Designing a minibinder against a Spiroplasma YigZ family protein

The target is a YigZ family protein from an unclassified Spiroplasma, possibly just one domain of it.

Target sequence: MKVIDDALHKIEYTIKNSRFICLIKYVTTEKDARQFINQYLDPKATHNCYCYITNNNEIQKYDDDKEPIRTAGFAMLTYLQKQNITNIVVLNIRYFGKILLGKSRLIHAYKFGLQKLFLNLKLYPLEIIYEYTISFPYEHQKLINKIIKEHQGNIIKQLYSEVIMITFTSNKNTWQHLLPNNTKFAKQTIIQKRKLKND

The starting 89-residue minibinder: LVVFDENGLPLDDEEAEEVLDELEEQGYSEEDLRRAAAENGNPSKFEVNGKTVVVAPEEALSSANDGDQEKAEALVEFFIALEDLLDSN

Predicted structure:
Amino acid sequence: MKVIDDALHKIEYTIKNSRFICLIKYVTTEKDARQFINQYLDPKATHNCYCYITNNNEIQKYDDDKEPIRTAGFAMLTYLQKQNITNIVVLNIRYFGKILLGKSRLIHAYKFGLQKLFLNLKLYPLEIIYEYTISFPYEHQKLINKIIKEHQGNIIKQLYSEVIMITFTSNKNTWQHLLPNNTKFAKQTIIQKRKLKND
Amino acid sequence: LVVFDENGLPLDDEEAEEVLDELEEQGYSEEDLRRAAAENGNPSKFEVNGKTVVVAPEEALSSANDGDQEKAEALVEFFIALEDLLDSN
Repeated sequence: MKVIDDALHKIEYTIKNSRFICLIKYVTTEKDARQFINQYLDPKATHNCYCYITNNNEIQKYDDDKEPIRTAGFAMLTYLQKQNITNIVVLNIRYFGKILLGKSRLIHAYKFGLQKLFLNLKLYPLEIIYEYTISFPYEHQKLINKIIKEHQGNIIKQLYSEVIMITFTSNKNTWQHLLPNNTKFAKQTIIQKRKLKND
Repeated sequence: LVVFDENGLPLDDEEAEEVLDELEEQGYSEEDLRRAAAENGNPSKFEVNGKTVVVAPEEALSSANDGDQEKAEALVEFFIALEDLLDSN
């Protein structure tokens, strides 16, 4: 999965006298996607079409806003899915220019905003990192430290009380099977943008 | 030259250079690629290390930052051709 940068990106273009304004932004939640749409839509426009993919590709929505079915928001959503891009909101605002485009041309006109924006945008791979918090008796300290080291876990916090508690990170989601049965654990998924070498 | 991946996204400069170097090793010089693009005005599809790439002249995208309707419509036609080429796998 890939994501855009954190900036607001905007392009304006004209196809068959219709004026389009395409806006995109990185968002992680559906709430933030809808807030962006509400902030930037124009009630005076002929159509305010949108799509978004949020929650690391778990939520996907679109609206064609009275364009022919599956021509605007749907076409832009399908394009993003093909590119394996996530955590993005797209709003494409159209002011009708008195020339009908037909369904096929309209699909391409809406996708064009994304295609043109992506000519100059850098895309960043998402890295999925798991954060484990484990607690265990002191007699297991050497064993558990050895297991974490051997499986390339990155320890970020240790606390010593009635039991030992370790917080560590890993790119692997298989740790439950490696740890002793009397180990209490909690797992959180952390997702972060991976910086590319040329950044 | 501009290089697109199998999904129609442009490669960055470093990735594009690697692809163009591999194409030269396959016998496709940069000069030959520019000549082929100029003759047809259409992008060309290649296989590099088992991956599909599309090479196009940067002149095909020369109007990308211009709001001119005529140039925008020409660029729409380019993206249609790109998608058709990629979908013909």

The site centres on a helical stretch of the target, where hydrophobic F112, F118 and L119 lie among basic R105, K111 and K116. Target residues I11 to N17 and a patch around Q83 also take part. The binder meets this surface mainly with helix 3 and an early loop.

All structures and outcomes here are computed, and none has been checked by experiment. Each variant is made from the running best, initially the starting design, and compared with it.

1. E14→G, in binder helix 1, leaves the prediction essentially unchanged. The glutamate only grazes target N198, and glycine has no lasting contact, so there seems little to lose here. The starting design stays.

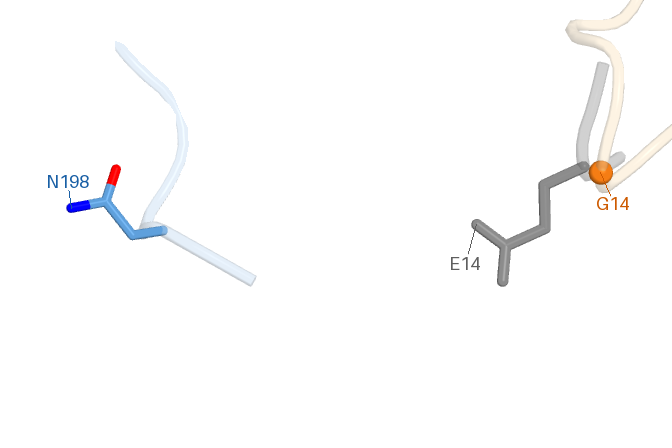
E14→G near target N198, with the old side chain in gray, the new in orange and target residues in blue. The close-ups each come from a single predicted structure, whose polar contacts are dashed; some don't hold up in repeat predictions, and the text doesn't count them.

2. E14→L also comes out level in the prediction and is not kept. Leucine brushes target N198 just as glutamate does, which suggests that this peripheral position cares little about charge or hydrophobicity.

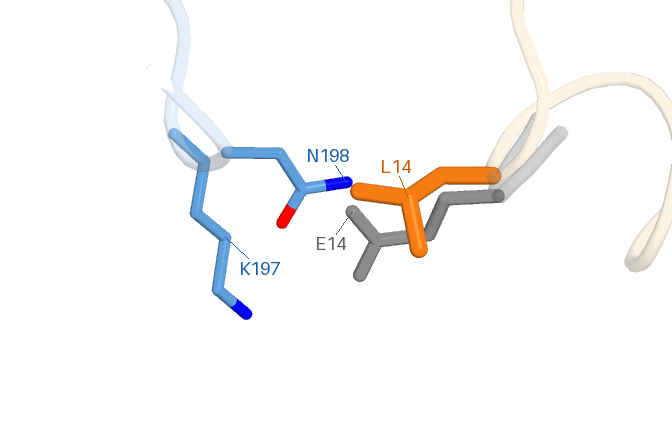
E14→L beside target K197 and N198.

3. P43→M, in binder strand 2, is predicted to strengthen binding greatly. Neither residue stays in contact with the target, so the contacts do not explain the gain. Proline lacks a backbone NH and fits strands poorly, so replacing it may help the binder's own fold. M43 joins the running best.

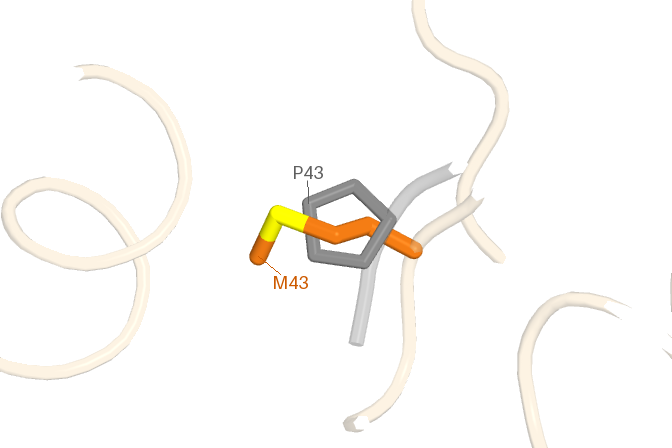
P43→M, with no target residue near enough to draw.

4. D5→Q in the early loop, with A72→F, E73→M and E83→N in helix 3, makes the design far less likely to bind, by the model. Beforehand, D5 and A72 touch the target only lightly, E73 rests on target I15 and hydrogen-bonds to the K16 backbone, and E83 engages target K111 and Q115. The variant cannot be placed reliably and is dropped. Lost polar contacts or crowding at position 72 could be responsible.

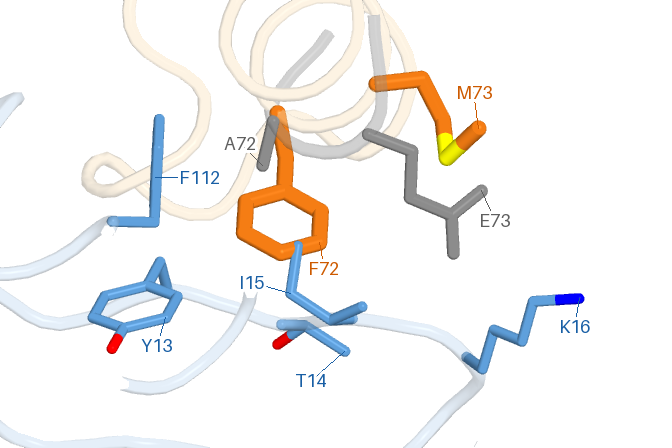
A72→F and E73→M laid onto the earlier design's pose, near target Y13 to K16 and F112.

5. With L75→F in helix 3, the modelled interface deteriorates sharply. Leucine lies against target F112 and K116, whereas the variant has no dependable bound arrangement. A rigid aromatic ring may be too bulky for this space. L75 stays.

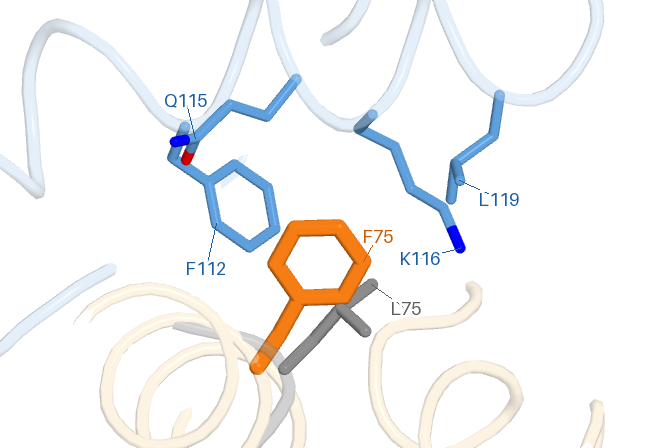
L75→F among target F112, Q115, K116 and L119.

6. L9→A, in the early loop, is expected to reduce affinity. Leucine nestles against target Q83, F118 and L123, while alanine offers only a backbone hydrogen bond to Q83. A methyl group is probably too short to cover this largely hydrophobic patch, and L9 is retained.

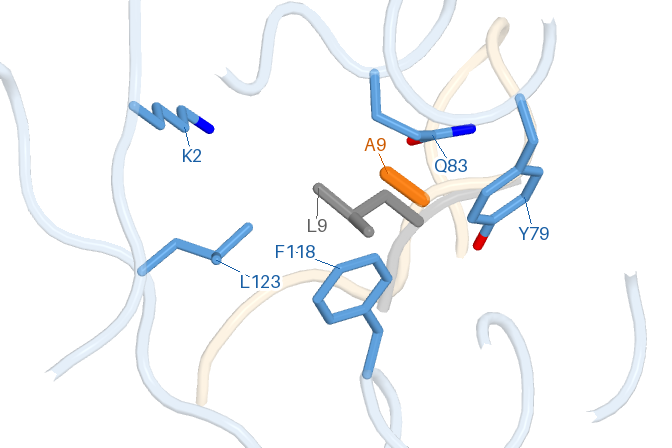
L9→A facing target Q83, F118 and L123.

7. V76→L, in helix 3, improves the modelled interface. Valine contacts only target F112, and leucine reaches I15 and H108 as well. The extra carbon appears to fill space between the target's helix and strand. L76 is carried forward with M43.

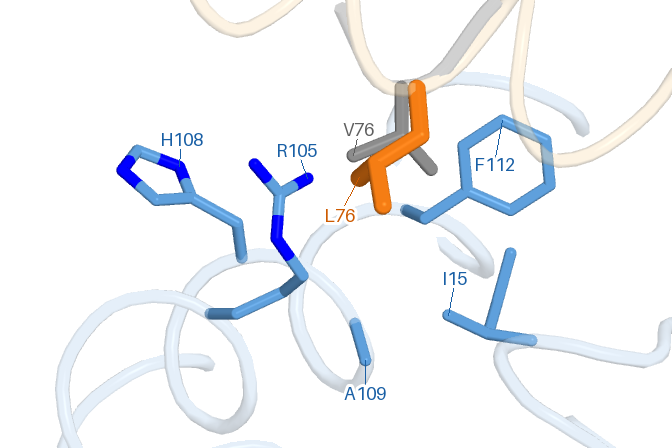
V76→L with target I15, H108 and F112.

8. D5→N, L9→Y, L75→V and E83→D together come out behind in the prediction. In the loop, N5 gains a hydrogen bond to target Q83, and Y9 adds contacts with target Y79 and I85. In helix 3, however, the shorter V75 loses target K116, and D83 loses the bond to target Q115. Binder F79 also leaves target L119. The loop's gains may not cover these losses, though no single replacement can be blamed. None is kept.

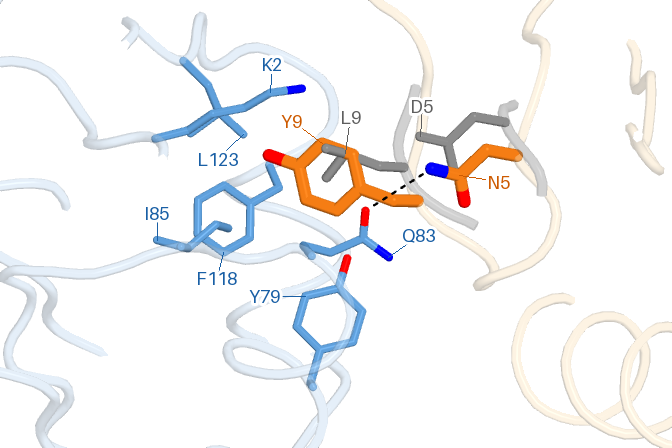
L9→Y and D5→N near target Y79, Q83, I85, F118 and L123.

9. N7→V and L9→E in the loop, plus E77→D and F79→M in helix 3, are predicted to weaken binding severely. In the running best, N7 and L9 cover the patch around target Q83, E77 pairs with target R105, and F79 sits against target F112, Q115 and L119. The model finds no convincing placement for the variant, which is discarded. A charge facing hydrophobic residues and the loss of the aromatic ring are both plausible causes.

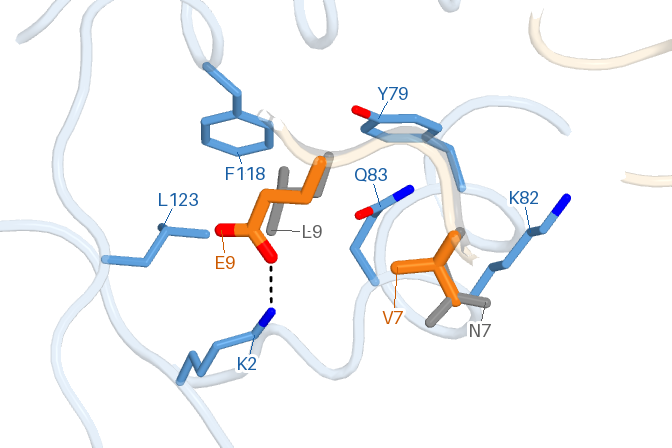
L9→E and N7→V near target K82, Q83, F118 and L123.

10. The combination of G67→L, L76→F, I80→V and E83→D falls far behind in the prediction. Loop residue L67 makes no stable contact. In helix 3, F76 adds target R105 and A109, V80 still meets target H108, and D83 keeps both polar partners. Yet binder A64 loses its bond to target K116, and binder Q69 trades its bond to the target N17 backbone for one to T14, against which it no longer packs. Added bulk or the loss of a flexible glycine may shift this region. The set is not adopted.

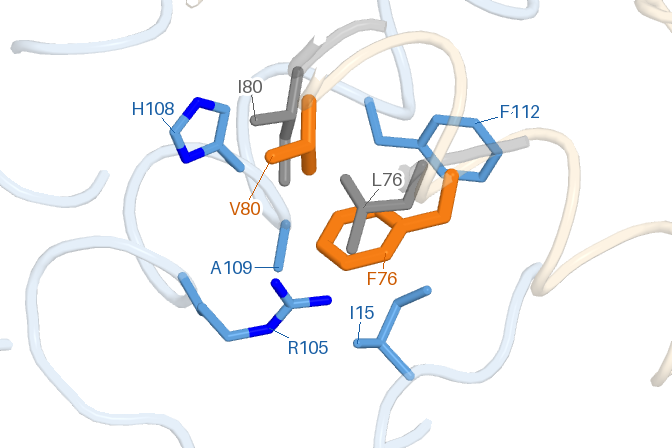
L76→F and I80→V against target I15, R105, H108, A109 and F112.

11. E83→T makes binding less likely, by the model. Glutamate forms a salt bridge with target K111 and a hydrogen bond with Q115, whereas threonine merely leans on target H108. A short, neutral side chain apparently cannot make up for those interactions, so E83 remains.

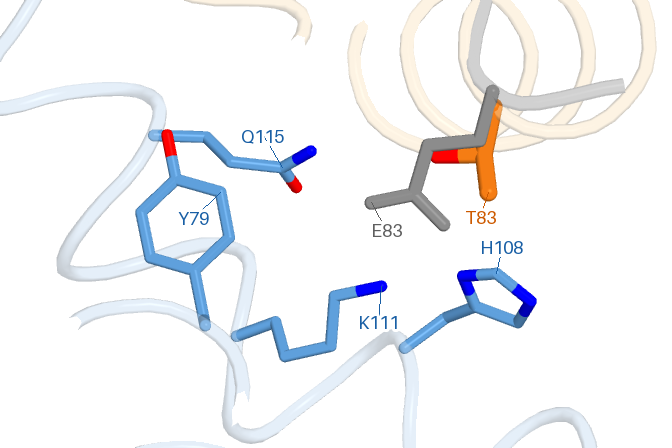
E83→T near target H108, K111 and Q115.

12. L75→Q makes no real difference to predicted binding. Glutamine still lies against target F112 and swaps packing on K116 for a hydrogen bond to it. The backbone bond to that lysine passes from binder A64 to L61. These exchanges seem to balance, and the running best keeps leucine.

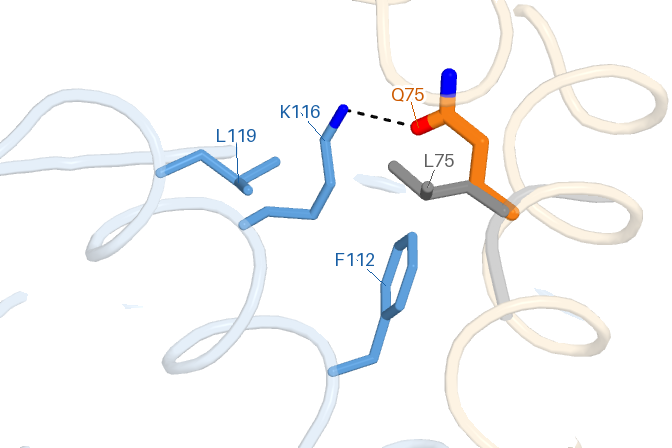
L75→Q beside target F112, K116 and L119.

13. P10→V and L61→M in the loops, with A72→V and F79→S in helix 3, are expected to reduce affinity greatly. Originally P10 and L61 touch target L119, A72 touches target F112, and F79 spans both. No trustworthy complex emerges for the variant, and it is set aside. Putting a small polar serine at the hydrophobic centre is a reasonable suspect, but its effect is not isolated.

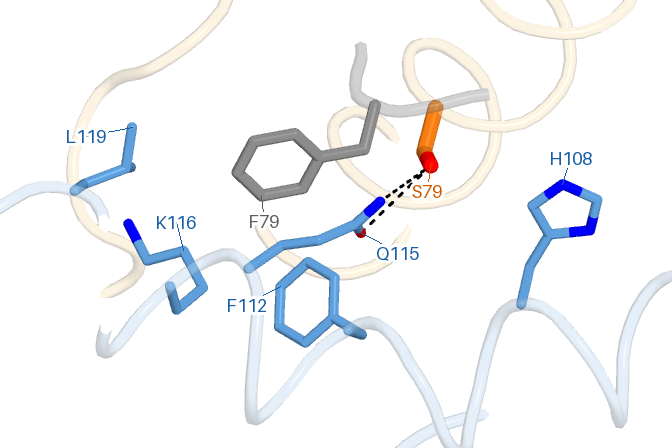
F79→S opposite target F112, Q115, K116 and L119.

14. P57→L and N65→V in the loops, with Q69→E and L75→Q in helix 3, come out ahead in the prediction. L57, like the proline, has no persistent target contact. V65 settles against target I11, where asparagine only skimmed K116. E69 keeps target T14 and N17 and adds a hydrogen bond to the K16 backbone, while Q75 both packs against and hydrogen-bonds to target K116. Elsewhere, binder E73 gains a salt bridge to target R105, although binder D66 approaches the like-charged target E12. A broader hold on the target's strand and adjoining loop may explain the gain. All four replacements enter the running best and share the credit.

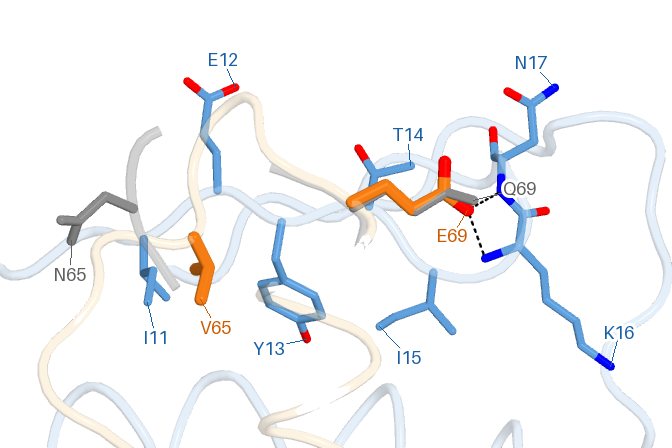
Q69→E and N65→V along target I11 to N17.

15. L76→Y is predicted to weaken binding. Tyrosine adds contact with target A109 and a hydrogen bond to the R105 backbone, but binder E69 loses its bond to target K16 and binder E73 comes off target I15. The larger ring may push helix 3 away from that segment, at a cost its new contacts do not repay. L76 stays.

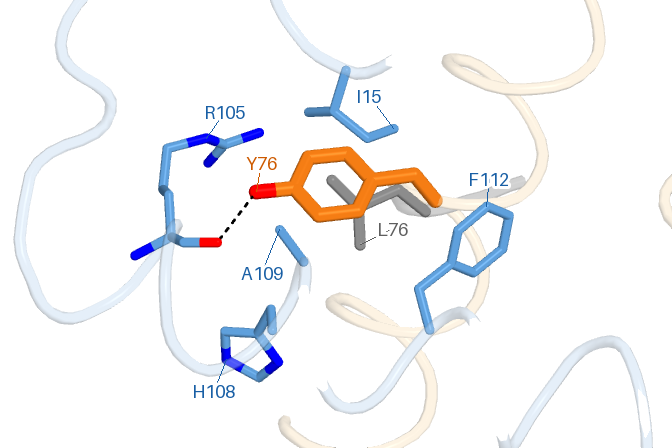
L76→Y among target I15, R105, H108, A109 and F112.

16. With E83→D alone, the modelled interface is about as good as before. Aspartate keeps the salt bridge to target K111 and exchanges the Q115 hydrogen bond for contact with H108. Set beside the threonine result, this suggests that the negative charge matters more than the hydrogen bond. The running best keeps E83.

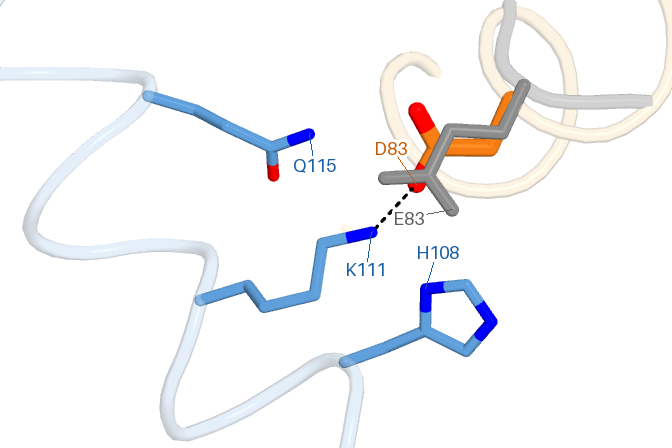
E83→D with target H108, K111 and Q115.

17. Q75→L, restoring the original residue, is expected to reduce affinity. Leucine still fits against target F112 and K116 but cannot hydrogen-bond to the lysine. Since the two residues are level in variant 12, glutamine's advantage seems to depend on the other replacements of variant 14. Q75 is retained.

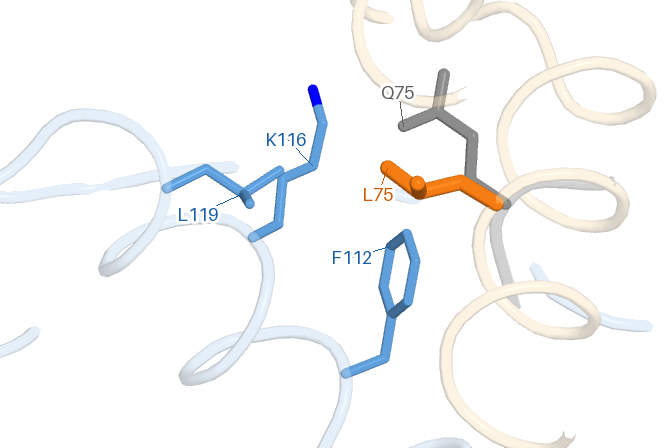
Q75→L beside target F112, K116 and L119.

18. On replacing a loop residue with L61→D, the modelled interface deteriorates. The backbone hydrogen bond to target K116 survives, but packing against L119 goes, and binder V65 loses target I11. A carboxylate is probably a poor neighbour for the target's leucine and may unsettle the loop. L61 stays.

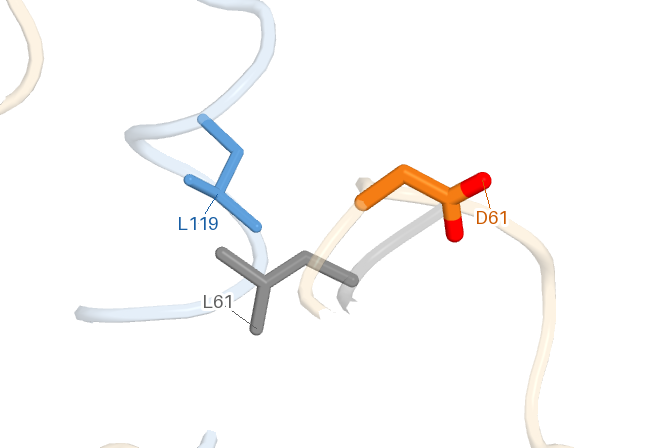
L61→D next to target L119.

The best design overall is variant 14, carrying P43→M, P57→L, N65→V, Q69→E, L75→Q and V76→L. It comes out far ahead of the start in the prediction, and its interface is modelled with confidence.

Final sequence: LVVFDENGLPLDDEEAEEVLDELEEQGYSEEDLRRAAAENGNMSKFEVNGKTVVVALEEALSSAVDGDEEKAEAQLEFFIALEDLLDSN

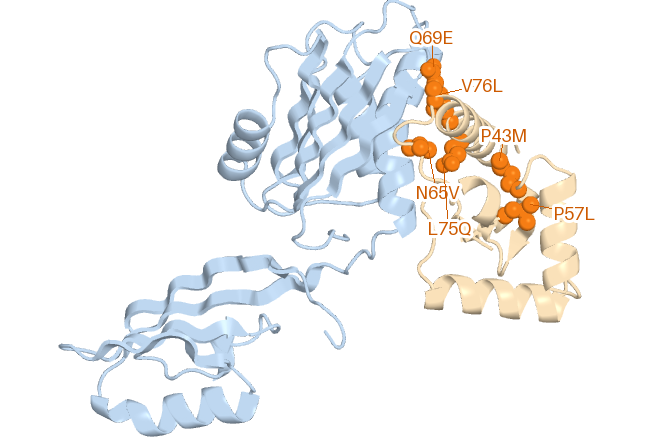
The final complex, with the target in pale blue, the binder in pale orange and side chains that differ from the start as orange spheres.

Against this target, the predictions favor a hydrophobic centre with closely matched side-chain sizes. Binder F79 covers target F112 and L119, and leucine at binder position 76 links target I15, H108 and F112 better than valine or tyrosine appears to. Binder F4, L9, P10 and L61 supply nonpolar contact around target F118, L119 and L123.

Around that centre, they favor acidic residues facing the target's basic side chains and exposed backbone: binder E73 and E77 for target R105, glutamate or aspartate at 83 for target K111, and E69 for the backbone of target K16 and N17. Glutamine is preferred at binder position 75 in the company of L57, V65 and E69. Away from the interface, methionine is strongly preferred to proline at 43.

The binder changes they disfavor are phenylalanine at 75, tyrosine at 76, alanine at 9, aspartate at 61 and neutral threonine at 83. Extra contacts at one position can come with losses nearby, so a replacement is best judged by the whole modelled interface.